Scientist: The target is a DUF6869 domain-containing protein from Bradyrhizobium, possibly just one domain of it: MTNRHDLARAWIDYHRLPQREANAHPLFSAWETLDALVRDQPEAAWPIIRDLWALDPSDRMLALIAAGPVEDLLCQHGADFIGRIEQLARQEPVVRKMLGAVWGQSRMADDVWRRLKAVAGPSF

The starting antibody Fv is: VH: QVQLVQSGAEVKKPGASVKVSCKAFGYTFTNYSMHWVRQAPGQGLEWVGWIDPKNGKTNYAQKFQGRVTMTRDTSISTAYMELSRLRSDDTAVYYCARDNSFYTALSIWGQGTMVTVSS VL: DIQMTQSPSSVSASVGDRVTIACRASESIHYRLNWYQQRPGKAPQLLIYAAYVLYSGVPSRFSGSGSGTDFTLTINSLQPEDFATYYCQQSNPDSSTFGGGTKLEIK

Backbone model:
């Protein structure tokens, strides 16, 4: 799997499609692939997720990234990734902002949720 | 091919309990949360809660807390919803629906199970 | 709980018309807004998630827009099979809620 940046670009491109063209579009497979990586191979998903906000840091895309792959990563694998999320939030304002759109308290371990809320920026 | 098949209609008296089943086909049952949504005759949709079939964790709407129990049997890819102390206003079609991994986007729905509670 | 107010409660329109249905959340939900279509006697079907992303297989005449508290479902060039009730859903996994529904009647 040498095309991790290509998957991130395809995921972003899928979510940029005009509404009328999104139906049955070939880029939907990028969504399915990243979803499966977050669930089954989160270490492979991690660099792809980081590429997402690097490729498109618009408010709309940050909300989609937060509610999708980032929320799922923290809900399913939060113990392994919350420390990395905290480190990025200290370094990157865009990460702090994006984290303000992450929900899912009932799906997360209590300590993961508390640590997330401690570094997240305000809701936008 | 991906589908959810629910148990048949039930008629119950007030005070009884009902247990509805939802069998999953065509996908890995433990990969997705299962939601329950009900719809009283002529009314809108009402979210009841979800179960994570991998670990059995549940989350219920406040209205149903204390009366609903969601369970699953992963060996037969089946989710269950039990509602106790039934009242006439629990008369509804009860749907199971699989989420789409985020946004609680309910992408696959069962056919619904009519539960009628009458004296 | 976040309350969802859907309007209008019903609308009559002709084939070919453009129909707009509104949904308002009692507090900001960002883009966590899904739309469903329910035909008479059938289970609901997902149309749109994340406020505006069409689910696979959904015709392109459907579109969604909005963010925060105000959202819109639009059907361009209404078809006879679009006779149905439409529901919005705010999709907080901690406590999800549906709008009251909009019944679309085809003249």
């Amino acid at each position: 799997m040498t095309n991790r940046h290509d998957l991130a670009r395809a995921w972003i491109d899928y979510h940029r499609l005009p509404q009328r063209e999104a139906n049955a579009h070939p880029l939907f497979s990028a969504w399915e692939t990243l979803d499966a990586l977050v669930r089954d191979q989160p270490e492979a998903a991690w660099p792809i997720i980081r590429d997402l906000w690097a490729l498109d840091p618009s408010d709309r895309m940050l909300a989609l990234i937060a509610a999708g792959p980032v929320e799922d990563l923290l809900c399913q694998h939060g113990a392994d990734f919350i420390g990395r999320i905290e480190q990025l939030a200290r370094q990157e304002p865009v990460v702090r902002k994006m984290l303000g759109a992450v929900w899912g308290q009932s799906r997360m371990a209590d300590d993961v949720w508390r640590r997330l809320k401690a570094v997240a920026g305000p809701s936008f | 091919q991906v589908q959810l098949v629910q148990s048949g209609a039930e008629v119950k008296k007030p005070g009884a309990s009902v247990k509805v089943s939802c069998k999953a086909f065509g996908y890995t049952f433990t990969n997705y949360s299962m939601h329950w949504v009900r719809q009283a005759p002529g009314q809108g949709l009402e979210w009841v809660g979800w179960i994570d079939p991998k670990n059995g964790k549940t989350n219920y709407a406040q209205k149903f807390q204390g009366r609903v129990t969601m369970t699953r049997d992963t060996s037969i890819s089946t989710a269950y919803m039990e509602l106790s102390r039934l009242r006439s206003d629990d008369t509804a079609v009860y749907y199971c629906a699989r989420d789409n991994s985020f946004y609680t986007a309910l992408s696959i729905w069962g056919q619904g199970t009519m539960v009628t509670v009458s004296s | 709980d976040i309350q969802m107010t859907q309007s209008p409660s019903s609308v009559s329109a002709s084939v070919g018309d453009r129909v707009t249905i509104a949904c308002r959340a009692s507090e900001s939900i960002h883009y966590r807004l899904n739309w469903y279509q329910q035909r008479p006697g059938k289970a609901p079907q997902l149309l749109i998630y994340a406020a505006y992303v069409l689910y696979s297989g959904v015709p392109s005449r459907f579109s969604g827009s909005g963010s925060g508290t105000d959202f819109t479902l639009t059907i361009n060039s209404l078809q006879p099979e679009d006779f149905a009730t439409y529901y919005c859903q705010q999709s907080n996994p901690d406590s999800s809620t549906f709008g009251g529904g909009t019944k679309l009647e085809i003249k």

Colleague: Every structure and change in binding we discuss is a prediction, not a measurement.

Scientist: Numbering each chain sequentially, with H: for heavy, L: for light and no prefix for the target, what happens with D to N at position H:52, N to S at position H:100 and S to P at position L:95?

Colleague: That mutant ranks far worse than the starting design, which remains our baseline. Only H:N100 reaches the target, grazing W31, and serine loses even that. Elsewhere, L:I29 leaves W103 and L:P93 leaves R107. Proline may distort its loop, but the direct contacts don't explain so large a drop.

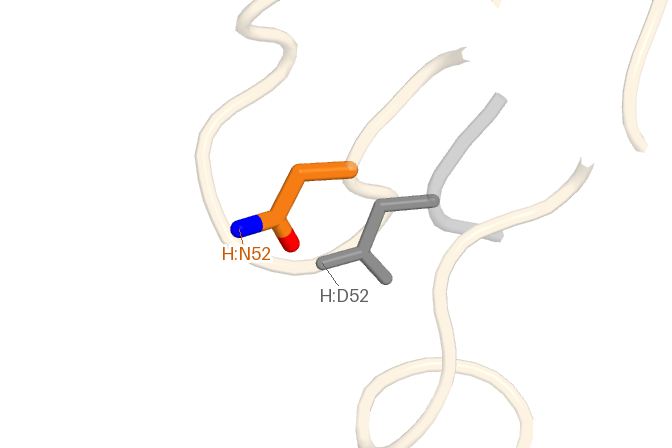
D to N at position H:52, with the old side chain gray and the new orange; target residues, otherwise blue, are too distant to appear. Here and below, any dashes link polar atoms that lie close in one sampled model; some don't hold up in repeat predictions, and the text doesn't count them.

Scientist: What about R to K at position L:32, with S to T at position L:56?

Colleague: Computed binding goes down. L:R32 lies against A67 and W103, forms a salt bridge with E71 and hydrogen-bonds to the A101 backbone. Lysine keeps only the bridge and W103, while L:T56 trades a faint touch on N23 for contact with F28. Charge alone may not replace arginine's broad, hydrogen-bonding tip.

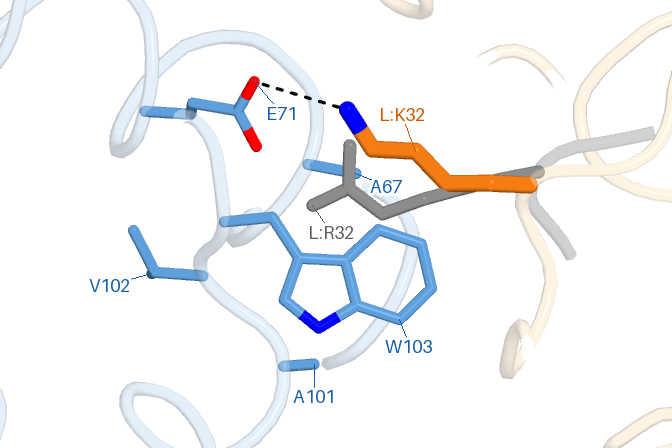
R to K at position L:32, beside A67, E71, A101 and W103.

Scientist: And N to T at position H:100, with I to V at position L:29?

Colleague: This ranks better, and both mutations enter the baseline. H:T100 rests against W31, which asparagine only grazed, plausibly because its methyl group suits the indole ring. The smaller L:V29 still reaches W103. L:Y52 loses its backbone bond to Q19, but hydrogen bonds appear from H:S101 to D72 and H:Y103 to H15, and H:F102 meets L34. The heavy chain's third loop seems better seated, though either mutation could be responsible.

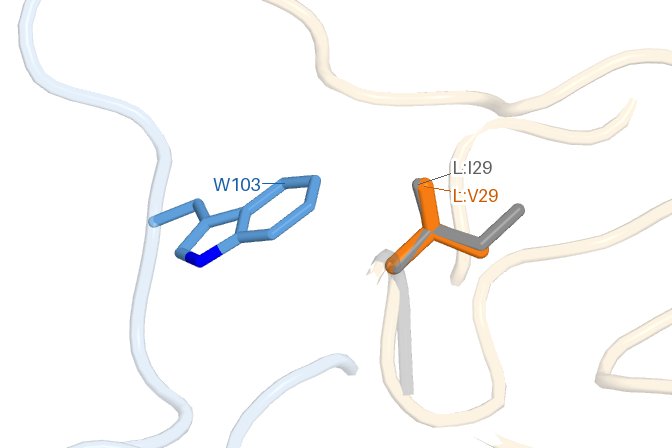
I to V at position L:29, next to W103.

Scientist: How do Y to L at position L:31 and R to A at position L:32 fare?

Colleague: They score far below the baseline. Leucine touches L64 instead of tyrosine's partners, R60 and A63. Alanine keeps W103 but cannot reach A67, E71 or A101. Leaving E71 without its positive partner is a likely cost, though I can't separate it from losing the tyrosine.

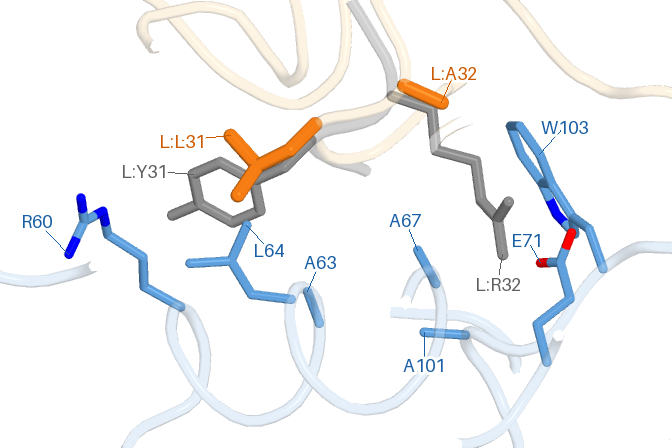
Y to L at position L:31 and R to A at position L:32, with R60, L64, E71 and W103.

Scientist: Suppose we take K to H at position H:57 and N to V at position L:92?

Colleague: Computed binding goes down sharply. The long H:K57 donates a hydrogen bond to the S106 backbone, whereas histidine makes no lasting contact. H:W50 and H:N59 also come away from S106. Valine meets W103 just as asparagine does, so I suspect the loosened hold around S106.

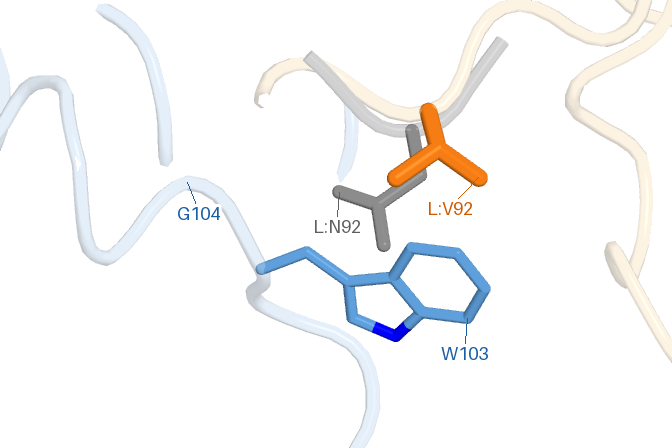
N to V at position L:92, near W103 and G104.

Scientist: What comes of W to F at position H:50 and F to I at position H:102?

Colleague: The mutant ranks far worse. The smaller ring at H:50 keeps R107 but loses S106. H:F102 spreads across W31, L34, D35, G68, P69 and D72, while isoleucine reaches only W31 and G68. Both replacements are hydrophobic, which suggests that size and shape matter too.

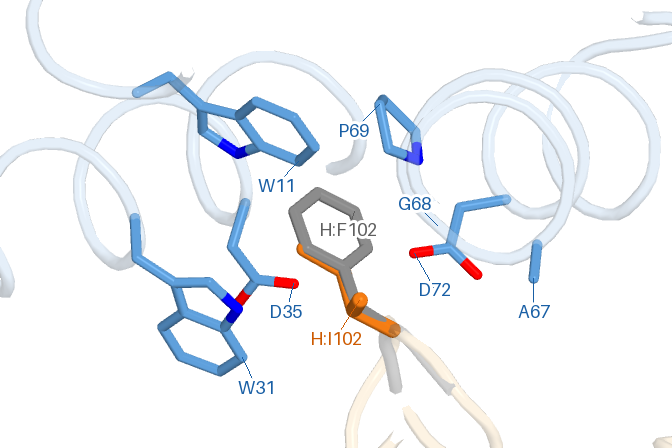
F to I at position H:102, among W31, D35, G68, P69 and D72.

Scientist: And F to N at position H:102, R to F at position L:32 and N to Y at position L:92?

Colleague: That scores far below the baseline. The complex cannot be modelled reliably, so the new contacts are unknown. Presumably it hurts to remove both the ring against W31 and the charge facing E71, while tyrosine's effect beside W103 stays unclear.

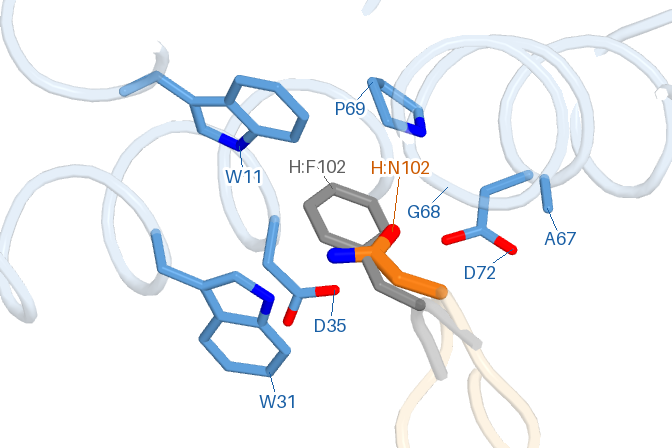
F to N at position H:102, with W31, G68, P69 and D72.

Scientist: What do S to R at position L:28 and L to T at position L:54 do?

Colleague: Computed binding is essentially unchanged, so neither is kept. Serine only skims W103, while arginine reaches F124 and bonds to its backbone. Threonine gives up most of leucine's contact with Q19. The gain and loss may cancel, or both may matter little.

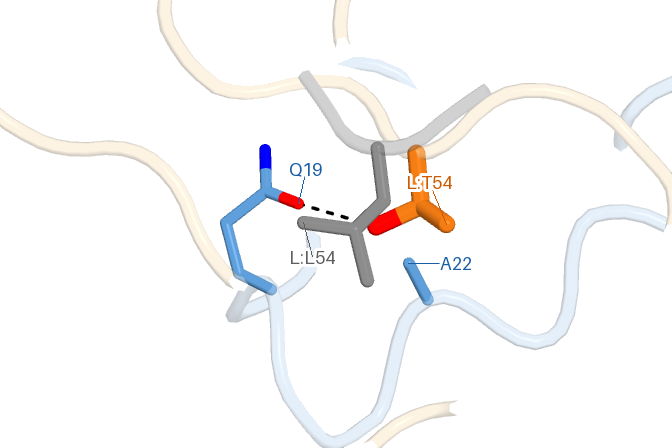
L to T at position L:54, beside Q19 and A22.

Scientist: How about L to E at position L:54, with P to Y at position L:93?

Colleague: This one ranks far worse. L:E54 exchanges the Q19 contact for a backbone hydrogen bond to Y14, and L:Y93 sits against R107 as proline does. Meanwhile L:Y49 loses its bond to Y14, and L:D94 slips off G104. Proline's rigidity may support that loop, although the added negative charge could also be at fault.

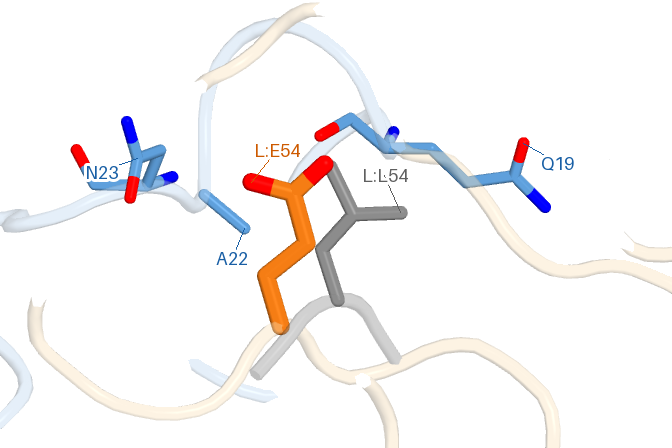
L to E at position L:54, near Q19, A22 and N23.

Scientist: Consider N to H at position H:31, T to L at position H:104 and H to L at position L:30.

Colleague: Computed binding goes up, and all three join the baseline. H:H31 keeps asparagine's contact with R39 and adds a hydrogen bond. H:L104 reaches R107, where threonine had no stable partner, and leucine may suit that arginine's hydrocarbon stem. L:L30 retains A101 but gives up W103, S123 and F124, so those contacts look dispensable in this combination.

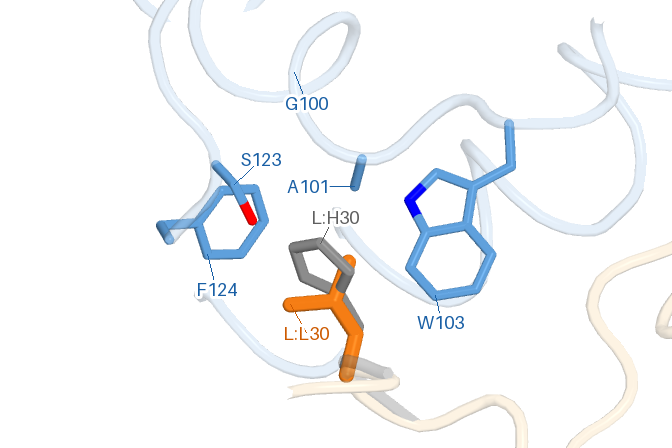
H to L at position L:30, with A101, W103, S123 and F124.

Scientist: What follows from V to M at position L:29, R to M at position L:32 and Y to W at position L:52?

Colleague: The mutant scores far below the new baseline. L:M29 hardly reaches valine's partner W103. L:M32 preserves the contacts with A67 and W103, but loses the E71 salt bridge and A101 hydrogen bond. L:W52 stays on R60 and bonds to Q19 through its backbone, abandoning H15 and L64. Among these losses, arginine's polar tip again looks important.

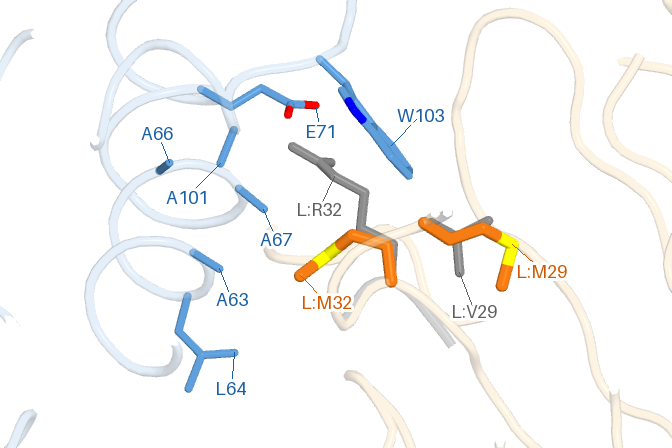
V to M at position L:29 and R to M at position L:32, near A67, E71, A101 and W103.

Scientist: And F to L at position H:102, with Y to F at position L:52?

Colleague: It ranks worse. Leucine retains only W31 from the broad patch under H:F102, and its neighbours H:T100 and H:S101 lose W31 and D72, respectively. L:F52 keeps R60 and L64 and picks up Q19, but lacks the hydroxyl and no longer bonds to the H15 backbone. Either mutation could account for the decline.

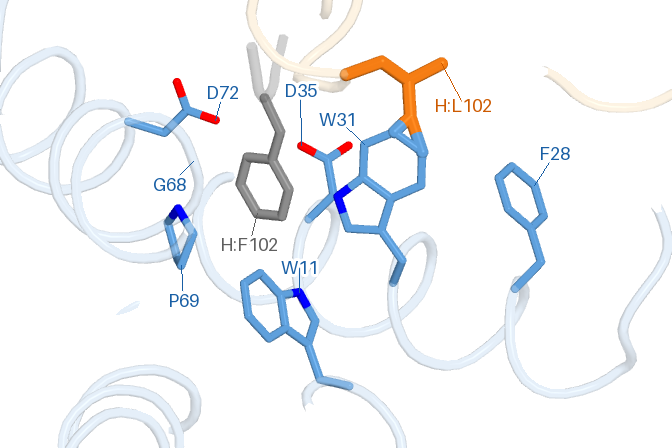
F to L at position H:102, among W31, D35, G68 and D72.

Scientist: Where do Y to T at position L:49 and D to Y at position L:94 land?

Colleague: About level with the baseline, which stays. Threonine leans on W31 in place of tyrosine's hydrogen bonds to Y14 and W31. L:Y94 replaces aspartate's network along G104, Q105 and S106 with packing and a backbone bond at S106. New nonpolar contact may offset the lost bonds.

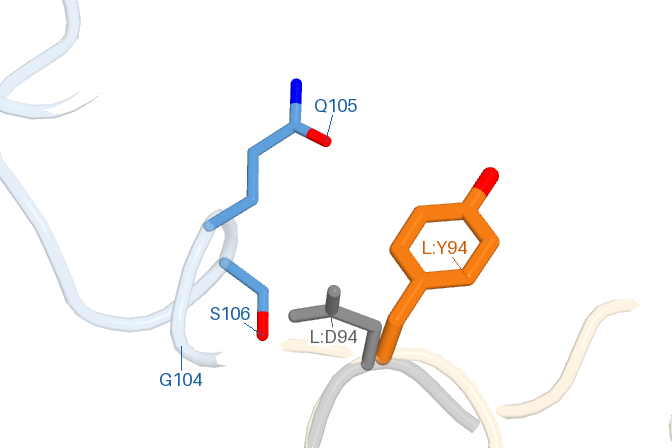
D to Y at position L:94, alongside G104, Q105 and S106.

Scientist: What about Y to N at position H:103 and S to Y at position L:28?

Colleague: Computed binding goes down. H:Y103 covers L64, A67 and G68 and hydrogen-bonds to H15 and the L64 backbone; asparagine merely brushes R107. Next door, H:F102 loses L34 and D35. L:Y28 engages F124 much as arginine did in the earlier neutral mutant, so the missing H:Y103 is the likelier cause.

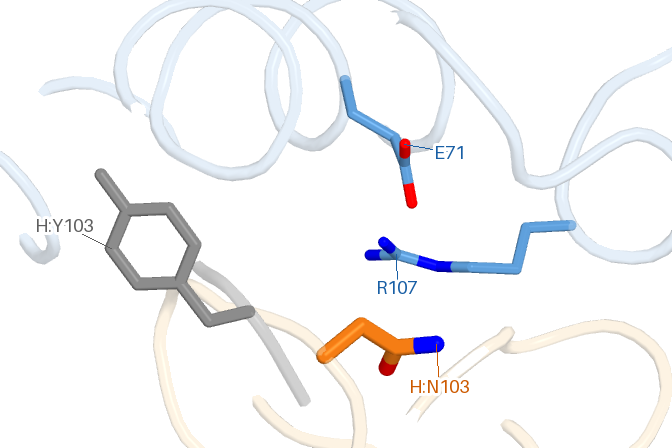
Y to N at position H:103, with the old binder overlaid on the new pose, near E71 and R107.

Scientist: How do S to Y at position H:33 and V to L at position L:53 compare?

Colleague: They score above the baseline and are carried forward. Serine has no lasting contact, but H:Y33 lies against R107 and hydrogen-bonds to it, and aromatic rings generally pair well with arginine. The longer L:L53 keeps Y14 and adds H15. Together they appear to outweigh losing the H:Y103 bond to L64 and the L:L54 contact with Q19.

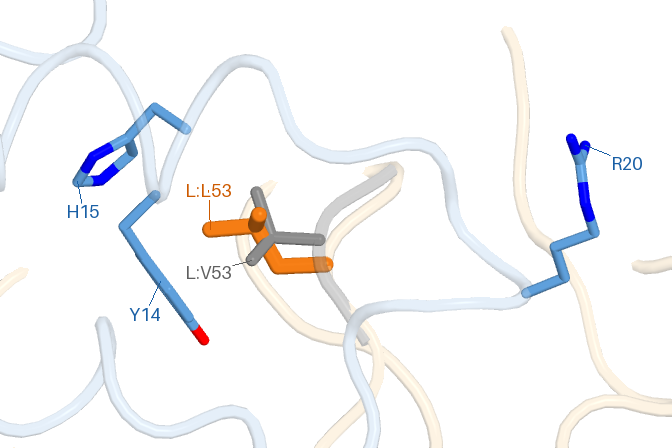
V to L at position L:53, beside Y14, H15 and R20.

Scientist: And Y to H at position H:32, with S to G at position L:95?

Colleague: The mutant ranks about the same, so the baseline stands. Tyrosine only skirts D35 and R39, histidine engages neither, and L:95 has no stable contact either way. Framework backbone bonds from L:G57 to N23 and L:G64 to Q19 disappear, apparently at little cost.

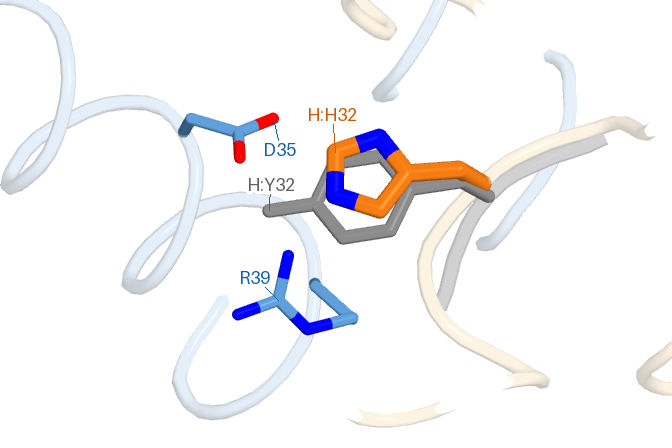
Y to H at position H:32, near D35 and R39.

Scientist: Which design is best overall?

Colleague: The one carrying H:H31, H:Y33, H:T100, H:L104, L:V29, L:L30 and L:L53. It ranks far better than the start, and its interface is predicted with confidence: VH: QVQLVQSGAEVKKPGASVKVSCKAFGYTFTHYYMHWVRQAPGQGLEWVGWIDPKNGKTNYAQKFQGRVTMTRDTSISTAYMELSRLRSDDTAVYYCARDTSFYLALSIWGQGTMVTVSS VL: DIQMTQSPSSVSASVGDRVTIACRASESVLYRLNWYQQRPGKAPQLLIYAAYLLYSGVPSRFSGSGSGTDFTLTINSLQPEDFATYYCQQSNPDSSTFGGGTKLEIK

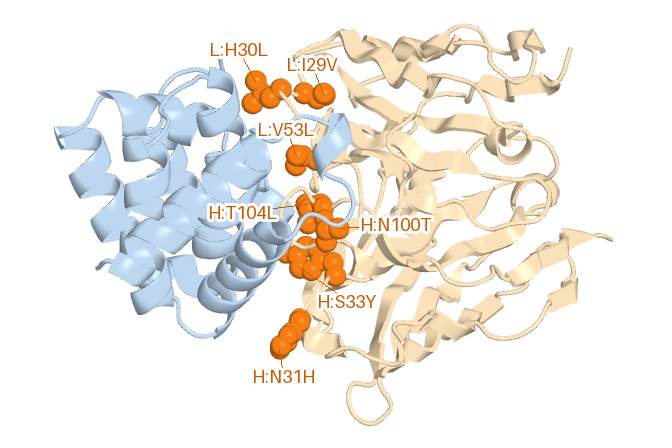
The whole final complex, with the target pale blue, the binder pale orange and side chains that differ from the start as orange spheres.

Scientist: So what does this target want from a binder?

Colleague: The mutations come in groups, so individual roles are inferences. The predictions favor an aromatic core, with phenylalanine at H:102 spanning the patch around W31 and G68, and tyrosine at H:103 covering L64 and A67 while bonding to H15. They favor arginine at L:32, which ties together E71, W103 and the A101 backbone.

Around that core, they prefer threonine at H:100 against W31, histidine at H:31 by R39, and bulky H:Y33, H:W50 and H:L104 around R107, with the long H:K57 reaching the S106 backbone. Aliphatic L:V29 and L:L30 suit W103 and A101, while L:Y52 and L:L53 cover the surface around H15.

They argue against shrinking the core aromatics or replacing L:R32, even with lysine, and suggest caution about adding or removing proline in the light chain's third loop. Extra contacts out at F124 bring no evident predicted gain.